Substitutions in a minibinder against the ribonuclease P protein component

A tyrosine stands out among the arginines and lysines of the binding site on the target, the protein component of ribonuclease P from a Clostridiales bacterium. All structures and outcomes here are model predictions, and experiments might show different effects on binding.

Target sequence: MGGWGRALQRQYRLGPDRQFRYVYRRGCRVSGKDITLLYVRSRQKRVGFSVSKKVGGAVVRNRTKRLLREVFRPRMADLPNGLYVVIARPGLPSQTFLQLSQNVDGLLQKLIRTQSAEPRRDQGSRNP

Starting binder sequence: DEEYEKEMDSIFKAADELADNQPEFWKEKLHDIAIDFIADVSENPENLRESFEKFLKSLFEEGGEEILEEFLSLLNQ

Structure prediction before any mutation:
């Protein structure tokens, strides 16, 4: 009962296997601690979660997906449009929620810098 | 760099075609094998050969000789 239907809004859920495979093939990849993030530009904004079997058994993997959905849910509104896949690696279940949140924030910042690769030409000019 | 990306594209294309040909194997095994490969190369891109060898070993262990041979055939077309 508790978390179903509310963990991540339906509009943000990556859909069929076809979308996952598309992102695996075409996505840019950035790595962080126990996480790999893939991203493809799209008018849609969707995230999917894939958990390596090396993470643990089915119960552990399902908890891991739930935790990642909780970390991503408050961040979705501010993310650029696109298709995201989050791959959980061994070690992720040992992170605290705060550690994982900080790691995800760093990873998302790395992704955004990669996608905004043109240098800013703004000078350090000062106004009074 | 360019050669690396060509090799990666070839591997992903072959894996994607294998998934199309073997939908039950994709759902049960290959998806997990693929995400482990993606994560390995993302963390250690300089060790593509080592990561690919692990990928092939996993294909054989989970899918047997027939699956491995099919993948290699797809890779070399």
């Amino acid at each position: 009962m508790g978390g179903w239907g509310r963990a991540l809004q339906r509009q943000y859920r990556l859909g069929p296997d076809r979308q996952f495979r598309y992102v695996y093939r075409r996505g840019c990849r950035v790595s962080g601690k126990d996480i790999t993030l893939l991203y493809v530009r799209s008018r849609q904004k969707r995230v999917g979660f894939s958990v390596s079997k090396k993470v643990g058994g089915a119960v552990v993997r399902n908890r891991t997906k739930r935790l990642l959905r909780e970390v991503f849910r408050p961040r979705m509104a501010d993310l650029p449009n696109g298709l995201y896949v989050v791959i959980a690696r061994p070690g992720l279940p040992s992170q605290t929620f705060l550690q994982l949140s900080q790691n995800v924030d760093g990873l998302l910042q790395k992704l955004i810098r990669t996608q905004s690769a043109e240098p800013r030409r703004d000078q350090g000019s000062r106004n009074p | 760099d360019e050669e690396y990306e060509k090799e990666m594209d070839s591997i992903f294309k072959a894996a994607d075609e294998l998934a199309d040909n073997q939908p039950e194997f994709w759902k049960e095994k290959l998806h997990d094998i693929a995400i482990d490969f993606i994560a390995d190369v993302s963390e250690n891109p300089e060790n593509l050969r080592e990561s690919f060898e692990k990928f092939l070993k996993s294909l054989f262990e989970e899918g047997g000789e027939e699956i491995l041979e099919e993948f290699l055939s797809l890779l070399n077309q």

That tyrosine, Tyr24, shares a target helix with Asp17, Arg21 and Arg25, which the binder meets with its first helix and the start of its second. The second helix continues across the target's strands, with acidic side chains facing target Lys53, Lys54 and Arg89. Each trial modifies the working design, meaning the best design so far, and is compared with it.

1. Introducing E28K/A39R into the binder greatly decreases its predicted affinity for the target. In the second helix, binder Glu28 makes a backbone hydrogen bond with target Lys53, and binder Ala39 rests against target Arg89. The variant cannot be placed reliably, so its contacts are unknown. Both substitutions bring positive charge toward basic residues, which suggests repulsion, although their effects cannot be separated.

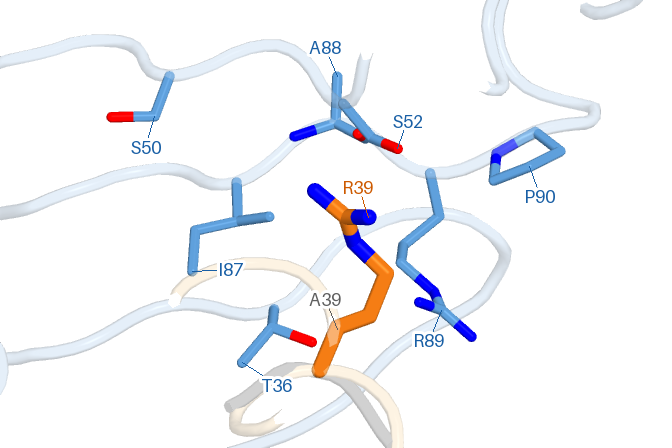
A39R is overlaid on the earlier pose near target Ser50, Ile87 and Arg89, with the old side chain gray, the new one orange and target residues blue. Dashes in these pictures mark polar contacts in a single prediction; the text goes by what most predictions agree on, which may be fewer bonds.

2. Of the two, the working design and the D32R/D36N variant, the better predicted binder is the working design, by far. Along the second helix, binder Asp32 forms a salt bridge with target Lys53, while binder Asp36 hydrogen-bonds to target Ser52 and lies against Lys54. No dependable binding mode emerges for the variant. Reversing one negative charge and removing another probably spoils the match to this pair of lysines.

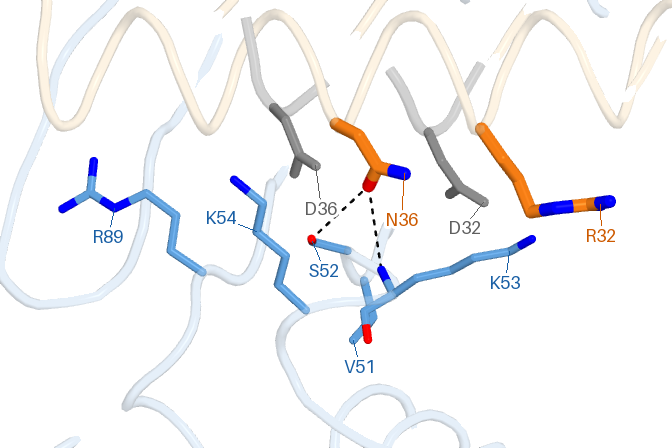
D32R and D36N are shown with target Ser52, Lys53, Lys54 and Arg89.

3. A15M is a predicted loss for binding. Neither alanine nor methionine at this first-helix position keeps in contact with the target. Elsewhere, binder Ser42 and Glu43 gain packing against target Thr36 and Arg89, respectively, but binder Trp26 loses its hold on target Asp17, Arg21 and Tyr24. The larger side chain may act indirectly, by changing how the binder's helices fit together.

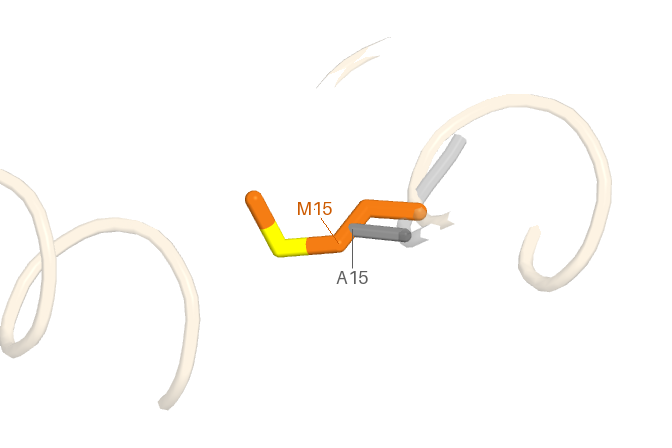
A15M is shown with no target residue near enough to be drawn.

4. Introducing K13G/I38R sharply lowers the predicted affinity. Binder Lys13, in the first helix, leans on target Arg25, and binder Ile38, in the second, sits against target Tyr24, Leu38 and Ile87. The model finds no convincing arrangement for the variant. Arginine would put a charge into a hydrophobic patch, and glycine tends to destabilize helices, so either could be responsible.

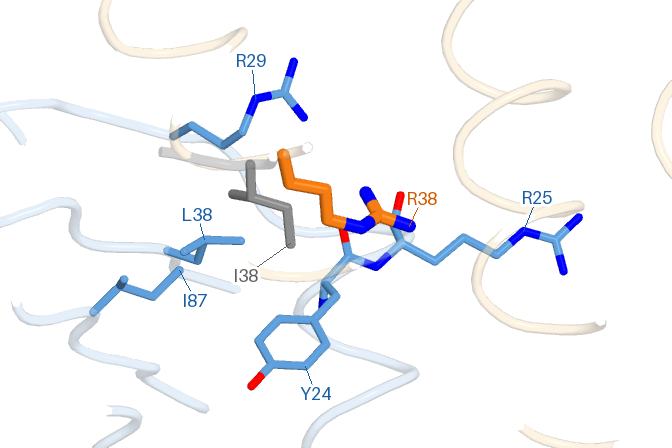
I38R is overlaid on the earlier pose among target Tyr24, Arg29, Leu38 and Ile87.

5. Between the working design and the F12L variant, the predictions favor the working design. The ring of binder Phe12, in the first helix, lies against target Arg25, whereas leucine only grazes target Tyr24 and Arg29. Binder Met8 now reaches target Arg29 and binder Asp36 bonds to the backbone of target Lys53. However, binder Lys13 comes close to the like charge of target Arg25, and binder Trp26 again loses its contacts. Phenylalanine's flat face may suit the arginine better and help keep the binder seated.

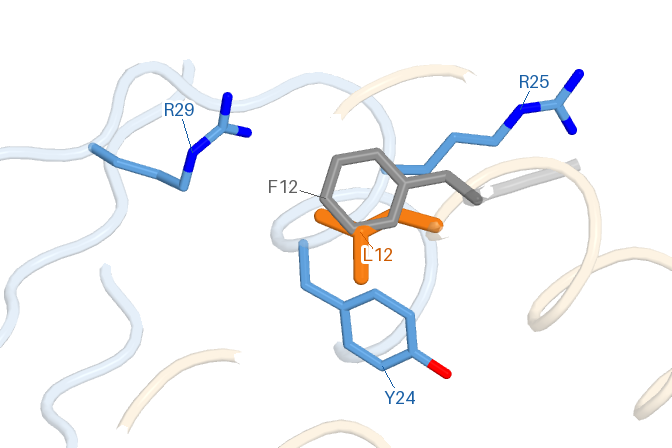
F12L is shown with target Tyr24, Arg25 and Arg29.

6. H31Y/E43V is a large predicted loss for binding. In the second helix, binder His31 both touches and hydrogen-bonds to target Tyr24, but the replacement tyrosine lies against target Asp17 and Arg21 instead. Binder Val43 touches target Arg89 but cannot make the salt bridge that glutamate did. Binder Lys13 also leaves target Arg25, and the hydrogen bonds of binder Asp16 and Trp26 to target Arg21 and Asp17 disappear. Giving up polar pairings at both ends of the helix plausibly explains the result.

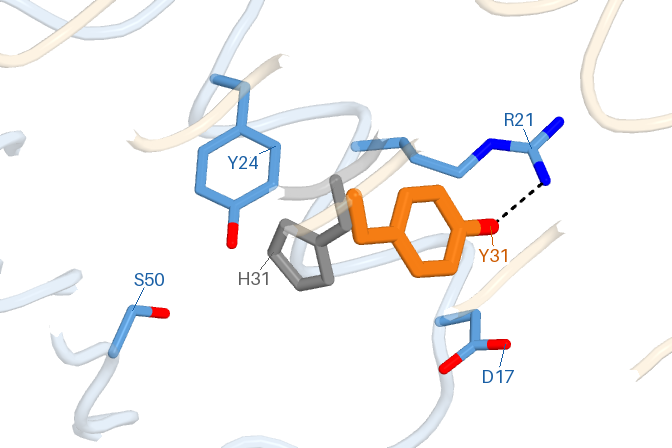
H31Y is shown with target Asp17, Arg21, Tyr24 and Ser50.

7. Introducing F12W/I38Y greatly reduces the computed affinity. Binder Trp12 keeps the contact with target Arg25 and adds Tyr24. Binder Tyr38 keeps isoleucine's partners, reaches target Arg29 and hydrogen-bonds to the backbone of target Tyr24. Other gains include a salt bridge from binder Asp40 to target Lys54. Yet binder Ile35 separates from target Tyr24 and Ile87, and binder Glu28 loses its bond to target Lys53. The added bulk may prop open the hydrophobic center, a cost that the new contacts apparently do not repay.

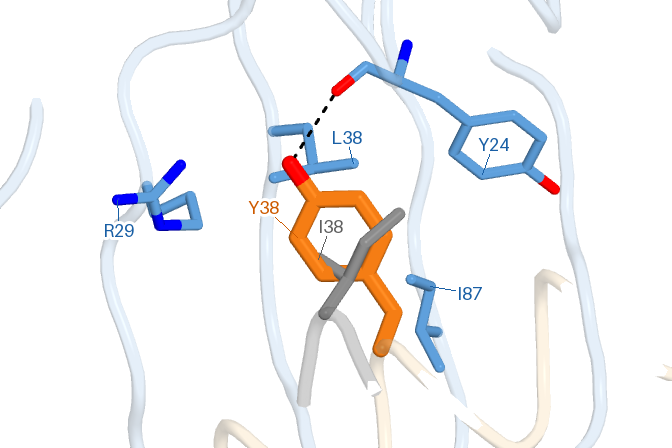
I38Y is shown with target Tyr24, Arg29, Leu38 and Ile87.

8. Of the working design and the K29Q variant, the working design is predicted to bind far better. Binder Lys29, in the second helix, lies near target Lys53, so a neutral glutamine might be expected to relieve repulsion. Instead, the variant has no reliable placement on the target. The contacts do not explain this result.

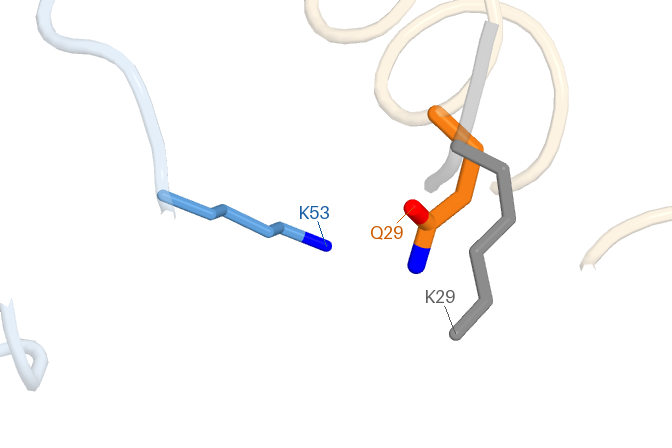
K29Q is overlaid on the earlier pose beside target Lys53.

9. S42T is a predicted gain for binding. Near the end of the second helix, binder Ser42 touches target Arg29 and makes a backbone hydrogen bond with target Ser31. Threonine lacks that bond but fits against target Arg29, Val30, Ser31 and Thr36. Its extra methyl group probably fills space over these strands while the side chain stays small. The variant becomes the working design.

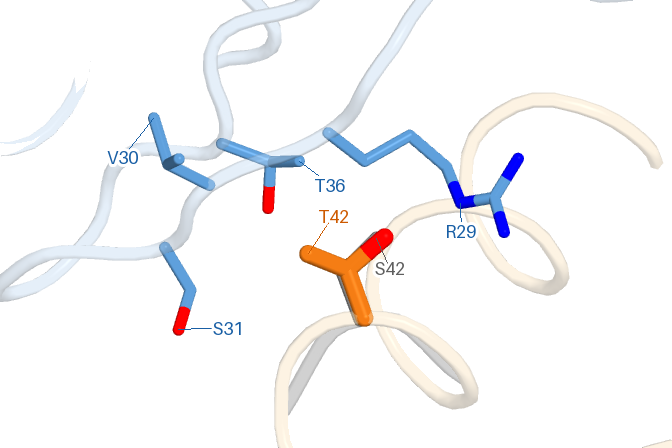
S42T is shown with target Arg29, Val30, Ser31 and Thr36.

10. Introducing A19E/I35M causes a large drop in predicted affinity. In the starting model, binder Ala19 of the first helix touches target Arg21, and binder Ile35 of the second nestles among target Tyr24, Ser50, Val51, Ser52 and Ile87. The variant's position on the target is too uncertain to yield contacts. Flexible methionine may fit this hollow less well than branched isoleucine, or glutamate may crowd the arginine despite its complementary charge.

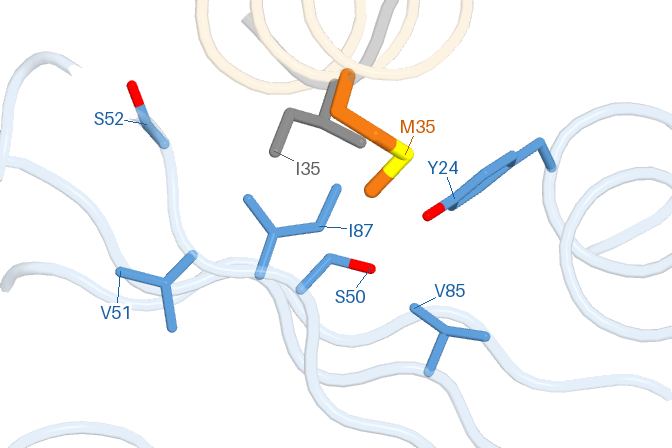
I35M is overlaid on the earlier pose among target Tyr24, Ser50, Val51, Ser52 and Ile87.

11. Of the two, the working design and the W26Y/K29H variant, the better predicted binder is the variant. Early in the second helix, binder Tyr26 preserves tryptophan's hydrogen bond to target Asp17 and its packing against Asp17 and Arg21, but no longer reaches Tyr24. Binder Lys29 has no persistent contact in the working design, and histidine only brushes target Lys53. The smaller ring at position 26 may fit better. Reduced charge at 29 is a doubtful explanation by itself, given K29Q, and neither substitution can be credited alone. Both are carried forward alongside S42T.

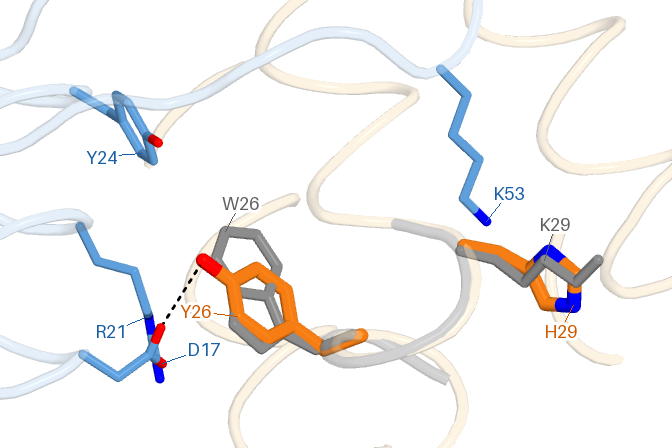
W26Y and K29H are shown with target Asp17, Arg21, Tyr24 and Lys53.

12. D9T/I38N is a large loss for predicted binding. Binder Asp9, in the first helix, has only a marginal contact with target Arg25, and threonine has none. Binder Asn38 hydrogen-bonds to target Arg29 and the backbone of Tyr24, but gives up isoleucine's packing against target Tyr24, Leu38 and Ile87. Binder Lys13 also leaves target Arg25. The lost hydrophobic packing is the likelier cause, though D9T may contribute.

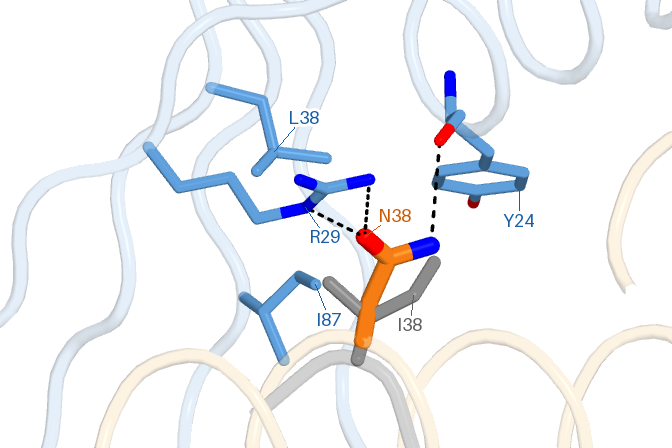
I38N is shown with target Tyr24, Arg29, Leu38 and Ile87.

13. Introducing M8L/K13E leaves the predicted affinity essentially unchanged. At binder position 8, in the first helix, methionine and leucine both just skim target Arg29. Binder Glu13 touches target Arg25 more lightly than lysine did, so the opposite charges appear to find little purchase. Neither substitution is kept.

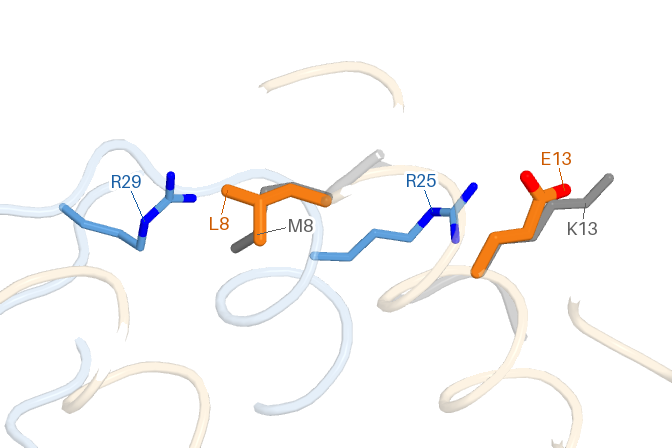
M8L and K13E are shown with target Arg25 and Arg29.

14. Between the working design and the K13E/V41I variant, neither is clearly the better predicted binder. Here binder Glu13 keeps lysine's contact with target Arg25 and adds a salt bridge. In the second helix, binder Ile41 just reaches target Arg29, where valine had no lasting contact. These additions may be too peripheral to matter, and the working design stands.

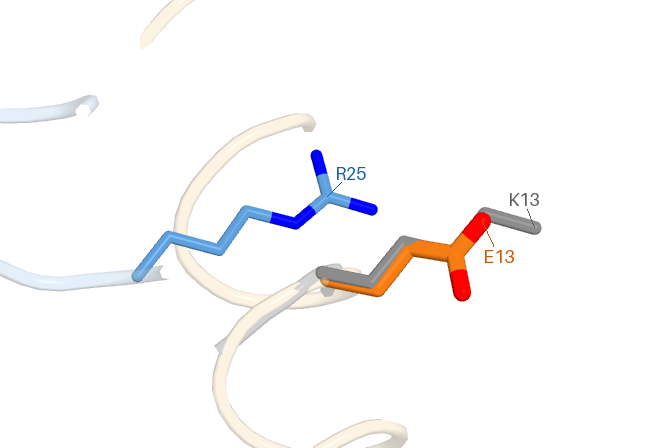
K13E is shown with target Arg25.

15. K13E alone is predicted to be about neutral for binding. Binder Lys13 rests on target Arg25, while glutamate makes no consistent contact this time. The salt bridge seen with V41I thus appears easily broken, as exposed ion pairs often are. Lysine is retained.

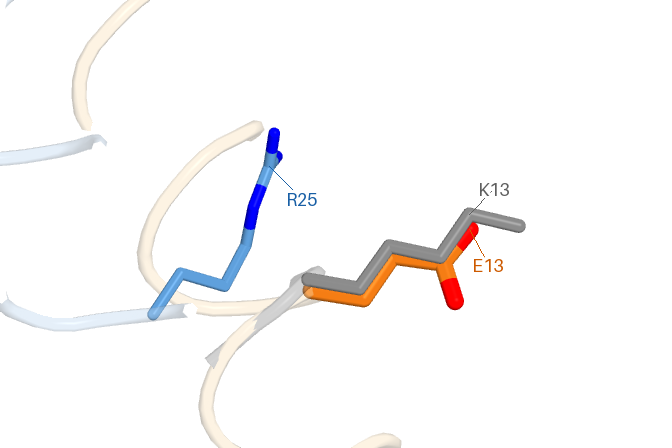
K13E on its own is shown beside target Arg25.

16. Introducing K13E/N44R greatly decreases the predicted affinity. Binder Lys13 touches target Arg25, while binder Asn44, in the loop after the second helix, makes no regular target contact. The variant has no trustworthy bound model. Because K13E alone changes little, N44R or its combination with K13E is the likely cause. Arginine could disturb the loop or add unwelcome positive charge, but the contacts do not settle this.

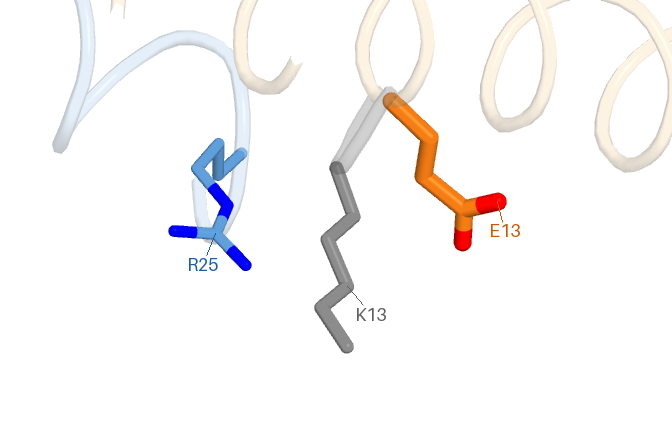
The K13E substitution of this pair is shown with target Arg25.

The best design overall is the one from trial 11, carrying W26Y/K29H/S42T. It is predicted to bind better than the starting design, and its interface is modelled with confidence.

Final binder sequence: DEEYEKEMDSIFKAADELADNQPEFYKEHLHDIAIDFIADVTENPENLRESFEKFLKSLFEEGGEEILEEFLSLLNQ

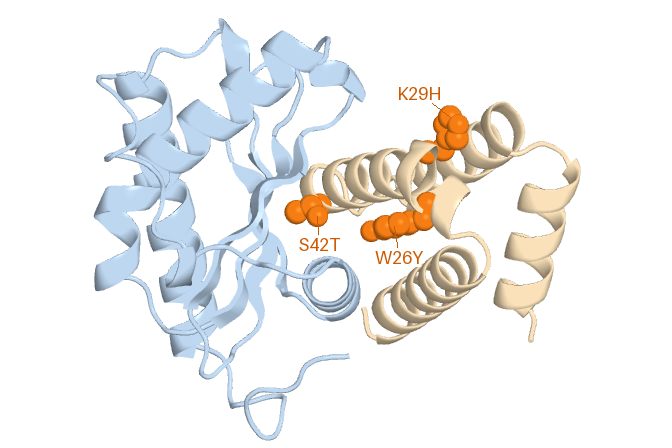
The final complex is shown with the target pale blue, the binder pale orange and the side chains that differ from the start as orange spheres.

The predictions favor a compact hydrophobic center, with binder Ile35 and Ile38 against target Tyr24 and Ile87, and binder His31 hydrogen-bonded to that tyrosine. Every variant that changes these positions fares much worse, although each also carries a second substitution. Around this center, the favored design presents acids to the target's bases: binder Asp16 and Asp20 to Arg21, Glu28 and Asp32 to Lys53, Asp36 to Lys54 and Arg89, and Asp40 and Glu43 to Arg89.

Toward the edges, the predictions favor phenylalanine over leucine at binder position 12, against target Arg25, and threonine over serine at 42, against the target's strands. They also favor binder Tyr26, bonded to target Asp17, in combination with His29. Binder position 13 accepts either charge. The changes they disfavor include added positive charge along or just after the second helix, charged, polar or bulky replacements for binder Ile38, methionine at 15 and glutamine at 29. New hydrogen bonds bring no predicted benefit in variants that also lose the central packing.